Biochemist: What surface does this minibinder cover on its target, a DUF6746 family protein?

The target sequence is MPRSLLALALSTAVWTAPALADEDRPQHFDAIEPKSLQEALSYFTVYSEALEALLDKDQLSGADMTRIHEMSYTLENALGKMRDELANTAEALEAVHLASERVDEDTVRRQGTAFLKAARQFSK

The 77-residue starting binder is MEEEEEKKKILEKLQKEFEEKKEEIEEKKDELSEEELEDIFWEFEIEQMRRYLQNGFEEELKEFLKEFEKFREEILQ

Computed backbone of the complex, before any changes:
């Protein structure tokens, strides 16, 4: 039997949670979830800079430790998205490789374009 | 008290800059390539995030990022 949530969950699932899921009992506000490679790289860049500024201090206050704790969730989310997008990029390159062997120009162009878009973002 | 009022003014300025940037991009989007738009989005997002974090506007930053991504999707479709 097809699952109804699978049939209807084509949109972004992170914010389409049911009304009951707005339960206000999480331990803290959710970390920022990047929706694209570009977002993941921007979050990674800026939150790494903020972490560096905190680590440059002679001592870390309790408030500093709380900020680091919360930032680490966002950094973890960014890294996870980057890892997933790197895997997707590798798949696109493999598809280019195989399609070139069978002279499938349409696939080479489509997957090659996807690969190059990701490659440009990773090279920033 | 004065620190709280100064932070409110800084936040209002950041929010106003976003609205002005949206207008600028809307006016120029047909003259810019996708790559140029992506570079503009990257530079603006990075600088806004730095300023939000530097001022302790962590919850407001979450709202900015949601609205910024919505706008970016609108422009790049």
């Amino acid at each position: 039997m097809p699952r109804s949530l699978l049939a209807l969950a084509l949109s972004t699932a992170v914010w389409t949670a049911p009304a009951l899921a707005d339960e206000d009992r999480p331990q803290h506000f959710d970390a920022i979830e990047p929706k694209s490679l570009q977002e993941a790289l921007s979050y990674f860049t800026v939150y790494s800079e903020a972490l560096e500024a905190l680590l440059d201090k002679d001592q870390l206050s309790g408030a500093d430790m709380t900020r680091i704790h919360e930032m680490s969730y966002t950094l973890e989310n960014a890294l996870g998205k980057m890892r997933d997008e790197l895997a997707n990029t590798a798949e696109a390159l493999e598809a280019v490789h195989l399609a070139s062997e069978r002279v499938d120009e349409d696939t080479v162009r489509r997957q090659g374009t996807a690969f190059l878009k990701a490659a440009r973002q990773f090279s920033k | 008290m004065e620190e709280e009022e100064e932070k409110k003014k800084i936040l209002e300025k950041l929010q106003k800059e976003f609205e002005e940037k949206k207008e600028e991009i809307e006016e120029k989007k047909d003259e810019l390539s996708e790559e140029e738009l992506e570079d503009i989005f990257w530079e603006f997002e990075i600088e806004q995030m730095r300023r939000y974090l530097q001022n302790g506007f962590e919850e407001e930053l979450k709202e900015f990022l949601k609205e910024f991504e919505k706008f970016r999707e609108e422009i790049l479709q």

Structural biologist: It covers a helical face carrying target S42, Y43, V46 and Y47, the neighboring loop around I32, and charged flanks that include R67, K117, R120 and K124. The binder meets this surface with its second and third helices. Every structure and outcome here is predicted, with none measured.

Biochemist: With the starting design as the current lead, what does D39I/K62F do?

Structural biologist: Computed binding goes down sharply. In the lead, binder D39 on helix 2 forms salt bridges with target R120 and K124, while K62 on helix 3 hydrogen-bonds to the target's D30 backbone and rests against its I32. Neither hydrophobic replacement can make those polar links, which may explain the drop, but the variant has no reliable bound structure to inspect.

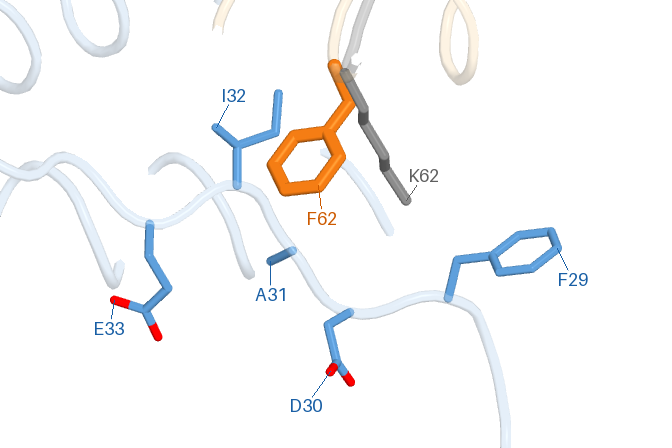
K62F near target F29, D30 and I32, overlaid on the earlier pose, with the old side chain gray, the new one orange and target residues blue. The close-ups each come from a single predicted structure, whose polar contacts are dashed; some don't hold up in repeat predictions, and the text doesn't count them.

Biochemist: How about E35T/R50A, both on helix 2?

Structural biologist: Computed binding goes far down here too. Binder E35 pairs with target R120, and binder R50 lies against target V46 while pairing with E49. The variant cannot be placed with confidence. Short, neutral side chains give up both reach and charge, though either swap could be responsible.

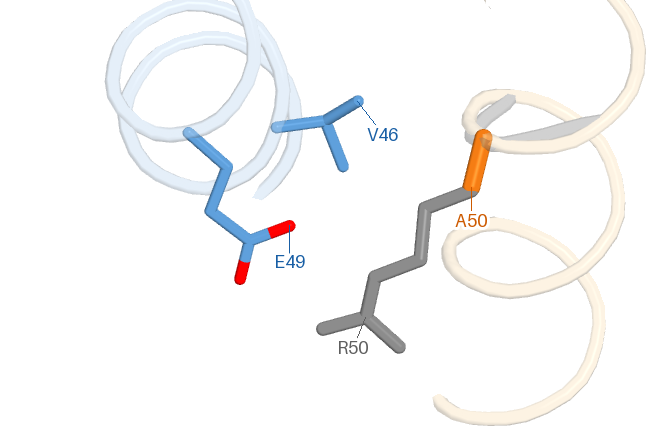
R50A overlaid on the earlier pose, beside target V46 and E49.

Biochemist: What happens with W42R/E69Q?

Structural biologist: Computed binding goes up a great deal, and this becomes the current lead. On helix 3, binder E69 sits close to another acid, target E39. Neutral Q69 hydrogen-bonds to target E39, Y43 and the E33 backbone, so a likely repulsion gives way to a polar network. On helix 2, W42 covers target Q38, L41, S42 and K124, whereas R42 keeps Q38 and brings its positive charge near K124. The glutamine looks the likelier help, but the swaps are not separated.

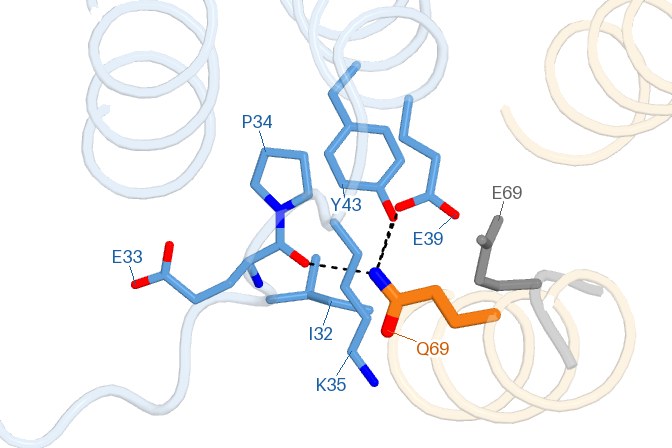
E69Q among target E33, K35, E39 and Y43.

Biochemist: And E35Q/K66A on that lead?

Structural biologist: This pair sends computed binding down. Binder Q35 still touches target R120 but has no salt bridge, and A66 on helix 3 loses the lysine's pairing with target D30. Binder E38 gains links to target K117 and Q121, apparently too little to compensate.

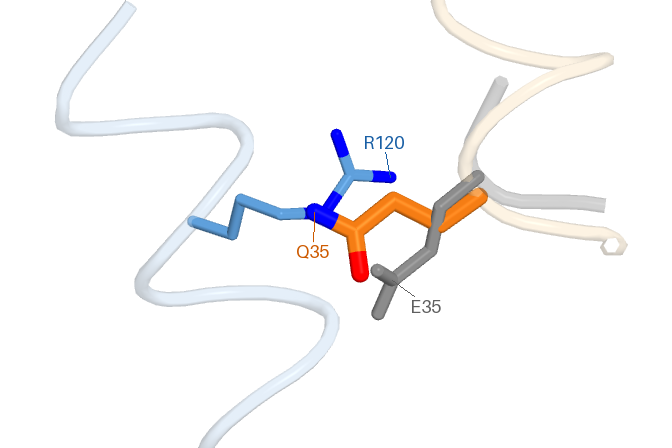
E35Q next to target R120.

Biochemist: What comes of E58M/L65F, on helix 3?

Structural biologist: Computed binding goes down steeply. Binder E58 pairs with target R67, despite the nearby acid E70, and binder L65 nestles against target I32 and Y43. Methionine cannot keep the salt bridge, and phenylalanine may fit the leucine's space poorly. Without a dependable pose for the variant, both explanations remain inferences.

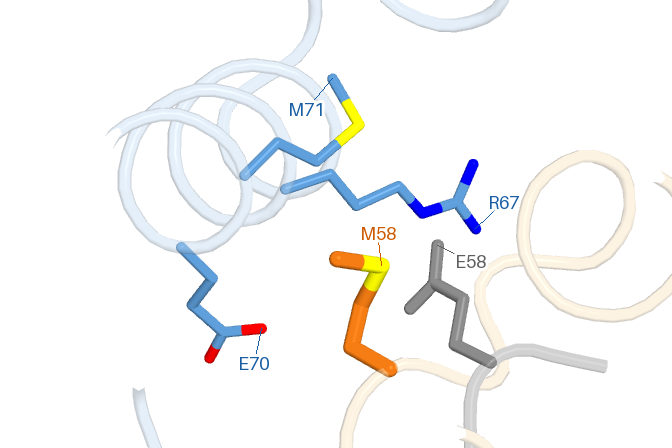
E58M with target R67, E70 and M71.

Biochemist: What about the single swap E59I?

Structural biologist: Computed binding stays about level, and the lead is kept. Neither glutamate nor isoleucine at this helix 3 position makes lasting contact with the target, so the added hydrophobic surface seems to have no partner.

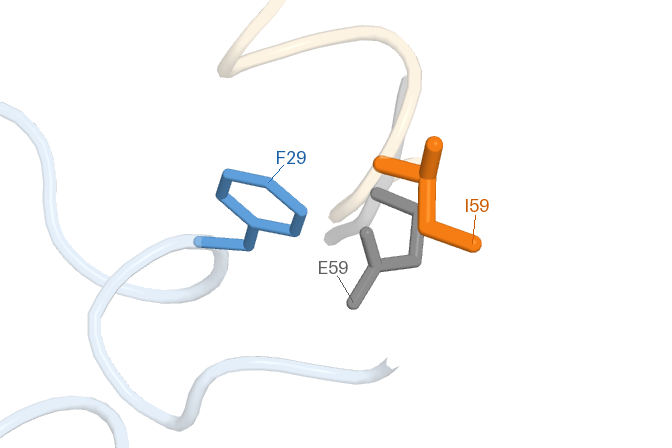
E59I shown with target F29.

Biochemist: How does E45Q/K62N fare?

Structural biologist: Computed binding goes up, and both swaps join the current lead. Binder E45 on helix 2 lies near the negative target E39, whereas Q45 hydrogen-bonds to target Q38 and S42. Binder position 62 only grazes the target, at D30 and I32 before and F29 and Y47 after. Elsewhere, binder M49 gains contact with target S42 and binder R72 with target E39, while binder L53 leaves target Y47. Removing another acid near E39 is a plausible cause, though it is not isolated.

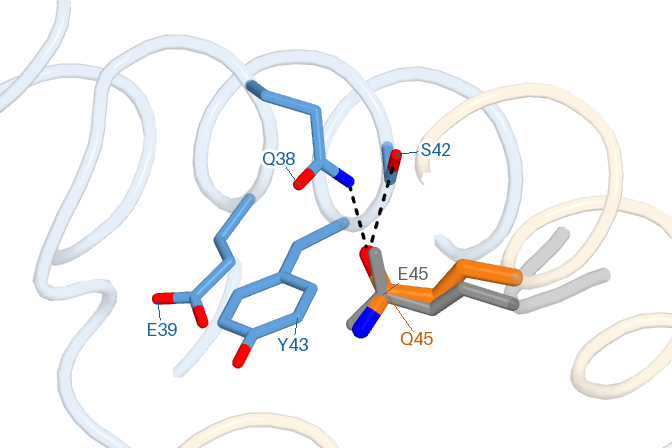
E45Q among target Q38, E39, S42 and Y43.

Biochemist: Where does E35K/N62L leave things?

Structural biologist: Computed binding is essentially unchanged, so neither swap is kept. Binder K35 lies against target R120 without the former salt bridge, L62 loses the asparagine's faint contacts, and binder Q69 drops its hydrogen bond to target E39. This suggests that position 35 does not need to be acidic.

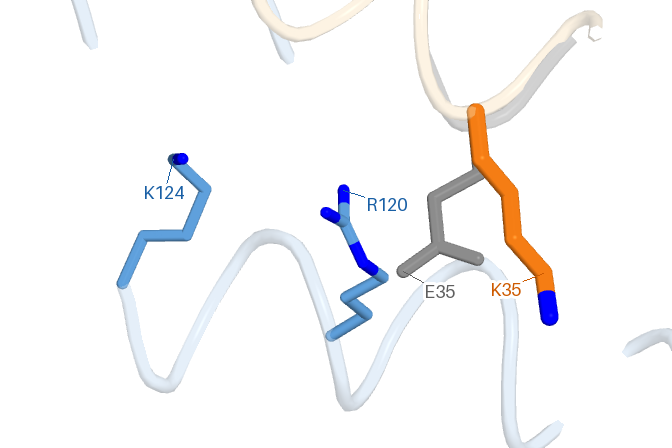
E35K beside target R120 and K124.

Biochemist: What is the result of M49D/F68L?

Structural biologist: Computed binding goes down heavily, and no convincing complex emerges. Binder M49 on helix 2 sits at the heart of the site, against target S42, Y43, V46 and Y47, while F68 on helix 3 merely brushes target Q38. Burying a short, charged aspartate in that largely hydrophobic patch is probably costly, although the leucine could contribute.

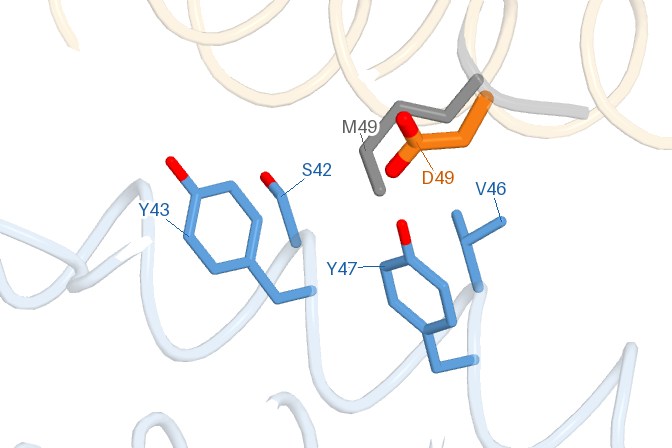
M49D overlaid on the earlier pose, among target S42, Y43, V46 and Y47.

Biochemist: And E34Q/Q69N?

Structural biologist: It takes computed binding a long way down. On helix 2, Q34 loses the glutamate's salt bridge to target K117. Binder N69 still touches target E39 and hydrogen-bonds to Y43, but loses the bonds to E39 and the E33 backbone. Asparagine carries the same amide as glutamine on a chain one carbon shorter, so reach may matter. Binder E35 also parts from target R120, which further complicates assigning blame.

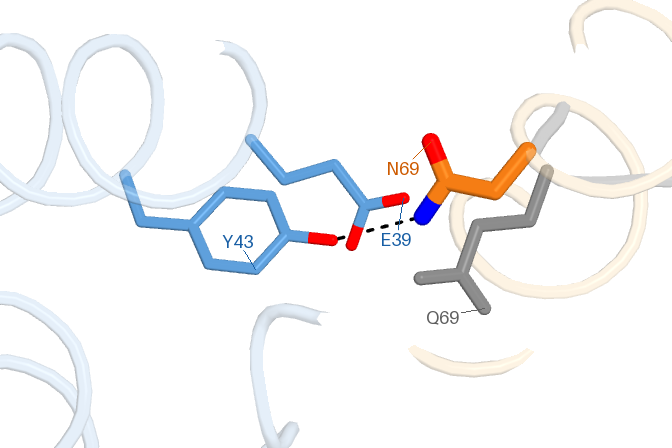
Q69N near target E39 and Y43, with the old binder overlaid on the new pose.

Biochemist: What does R42D/Q69E give?

Structural biologist: Computed binding goes down markedly, and the binder shifts. Its R42 contacts target Q38, L41 and K124 and hydrogen-bonds to the Q121 backbone; D42 instead bonds to Q38 and pairs with K124. Binder E69 loses the glutamine's network and again faces the like charge of target E39. A new salt bridge apparently cannot make up for everything surrendered.

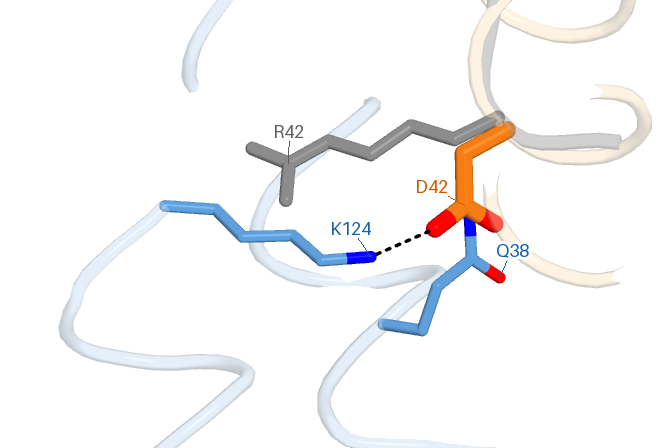
R42D near target Q38 and K124, with the old binder overlaid on the new pose.

Biochemist: What about M49Y alone?

Structural biologist: Computed binding goes down sharply, leaving the variant's placement uncertain. Methionine can bend to fit among target S42, Y43, V46 and Y47, where a rigid ring with a hydroxyl may not. Together with the aspartate variant, this suggests a need for both the shape and the nonpolar character of methionine.

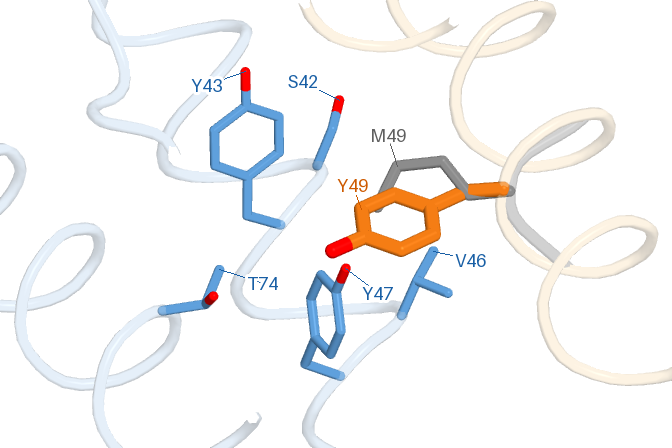
M49Y overlaid on the earlier pose, with target S42, Y43, V46, Y47 and T74.

Biochemist: And E35R alone?

Structural biologist: Computed binding goes up, making this the current lead. Binder E35 lies against target R120 and forms a salt bridge with it; R35 keeps the contact but puts two positive charges together. Arginines can stack on one another, but these contacts do not really explain the gain.

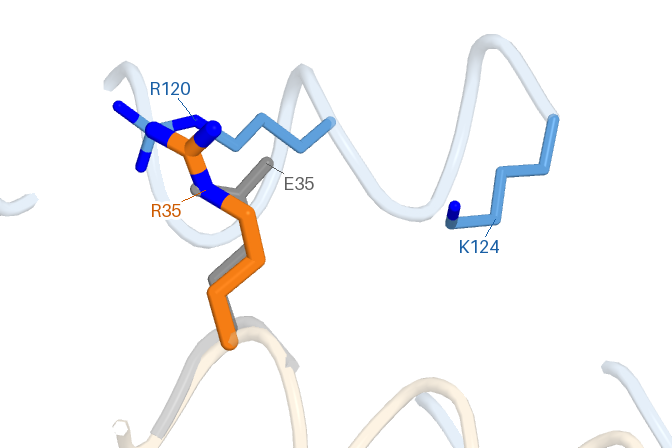
E35R beside target R120 and K124.

Biochemist: How does E58D compare?

Structural biologist: Computed binding holds roughly steady, and the lead keeps E58. The shorter acid preserves the salt bridge to target R67, without the packing against it or the close approach to target E70. Other contacts are traded, with binder L61 gaining target Y47 and binder F41 losing target Q38, for example. Charge may matter more than length here.

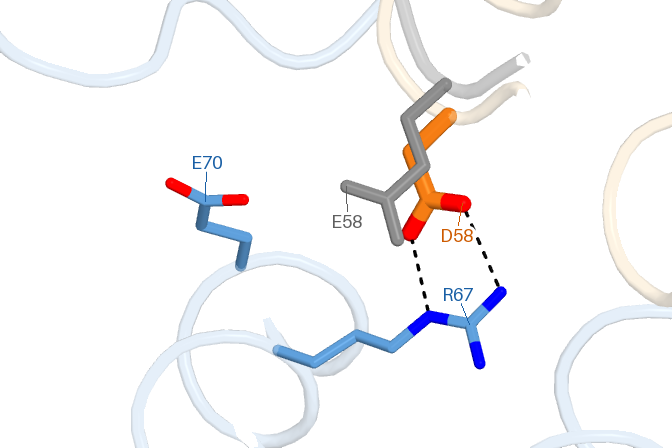
E58D with target R67 and E70.

Biochemist: What follows from E38K/L61P?

Structural biologist: Computed binding goes far down, with no trustworthy pose. In the lead, binder E38 on helix 2 only skims target Q38 and Q121, and binder L61 hardly reaches target Y47, so lost contacts explain little. Proline may disrupt helix 3, and the lysine may be unwelcome near the target's basic flank.

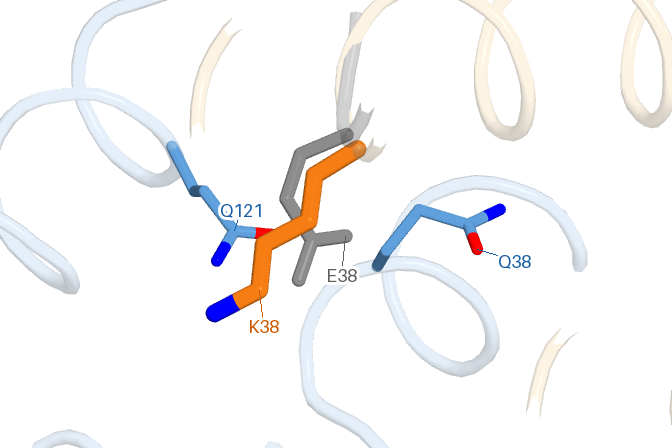
E38K overlaid on the earlier pose, near target Q38 and Q121.

Biochemist: What does R50Y do?

Structural biologist: It drives computed binding down substantially. Binder Y50 still meets target V46, but a hydrogen bond replaces the salt bridge to target E49. The pose moves, separating binder F41 from target Q38 and binder R42 from target L41 and Q121. Arginine's charge and flexible reach probably help keep helix 2 aligned.

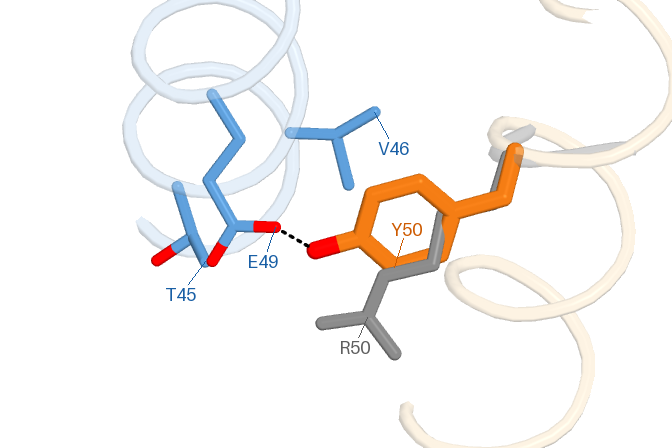
R50Y beside target T45, V46 and E49.

Biochemist: How about E73D, on helix 3?

Structural biologist: Computed binding goes down. Binder E73 has just a glancing contact with target K35, and D73 has no persistent one. That is a thin explanation; aspartate's lower preference for helices might also play a part.

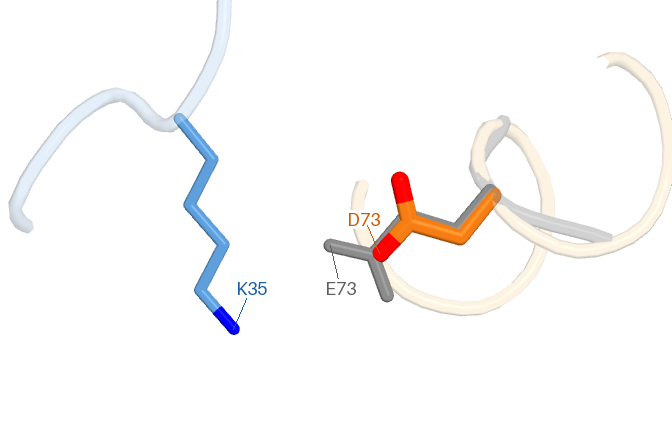
E73D shown with target K35.

Biochemist: What happens with F41Q/Q69H?

Structural biologist: Computed binding goes down by a wide margin. On helix 2, F41 rests on target Q38, a contact Q41 loses. Binder H69 still touches target K35 and hydrogen-bonds to E39, but misses the E33 backbone. Binder R42 also loses target L41 and Q121, although binder R72 gains a salt bridge to target E39. Either the missing phenyl ring or histidine's different geometry could be responsible.

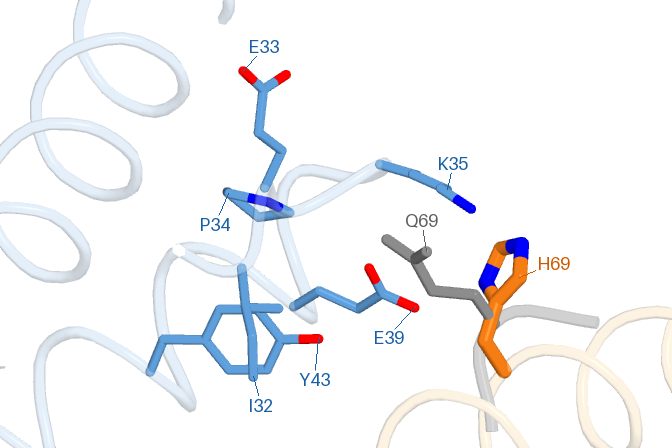
Q69H among target E33, K35, E39 and Y43.

Biochemist: And D39Q/M49Y?

Structural biologist: Computed binding goes down greatly, and the bound arrangement is unresolved. Binder D39 pairs with target K124, a salt bridge glutamine cannot form, and tyrosine again replaces the methionine in the central patch. Since M49Y alone causes a large drop, this says little about D39Q.

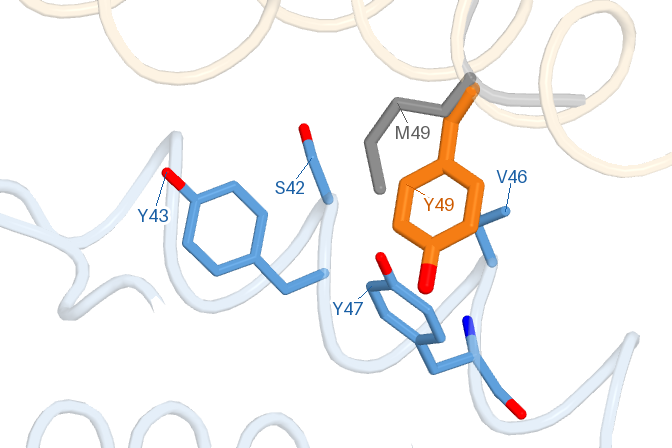
M49Y overlaid on the earlier pose, among target S42, Y43, V46 and Y47.

Biochemist: Which design comes out best overall?

Structural biologist: The one carrying E35R/W42R/E45Q/K62N/E69Q. Its computed binding is far above that of the start, and its interface is predicted with confidence.

Its sequence is MEEEEEKKKILEKLQKEFEEKKEEIEEKKDELSERELEDIFREFQIEQMRRYLQNGFEEELNEFLKEFQKFREEILQ

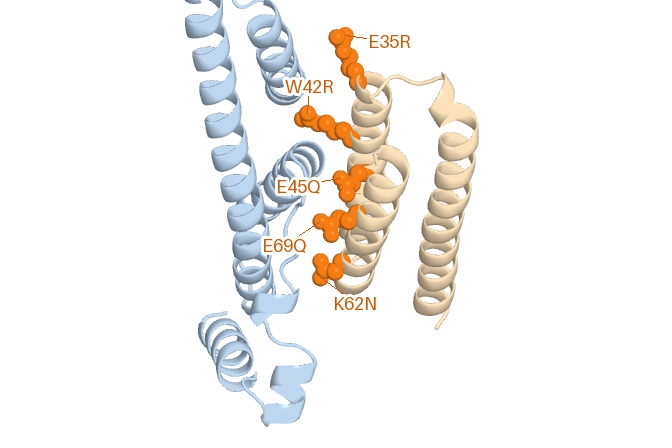
The whole final complex, with the target pale blue, the binder pale orange and the side chains that differ from the start as orange spheres.

Biochemist: So what does this target want from a binder?

Structural biologist: The predictions favor a nonpolar center, with flexible binder M49 against target S42, Y43, V46 and Y47. Beside it, binder I46 covers target T45 and V46, and binder L65 covers target I32 and Y43. Around target Q38 and E39, they favor neutral glutamines over acids at binder 45 and 69, the latter long enough to reach the target's E33 backbone, though that evidence comes from paired swaps. Binder F41, R42 and R72 add contacts around target Q38.

At the rim, the favored design keeps binder acids at 34, 39 and 58 opposite target K117, K124 and R67, and binder R50 opposite target E49. Either acid serves at binder 58. Charge matching has limits, since arginine is preferred to glutamate at binder 35 even beside target R120.

On the binder, the predictions argue directly against tyrosine at 49 or 50 and aspartate at 73. Less directly, they discourage a charge at 49, replacing the glutamine at 69, and a proline within helix 3.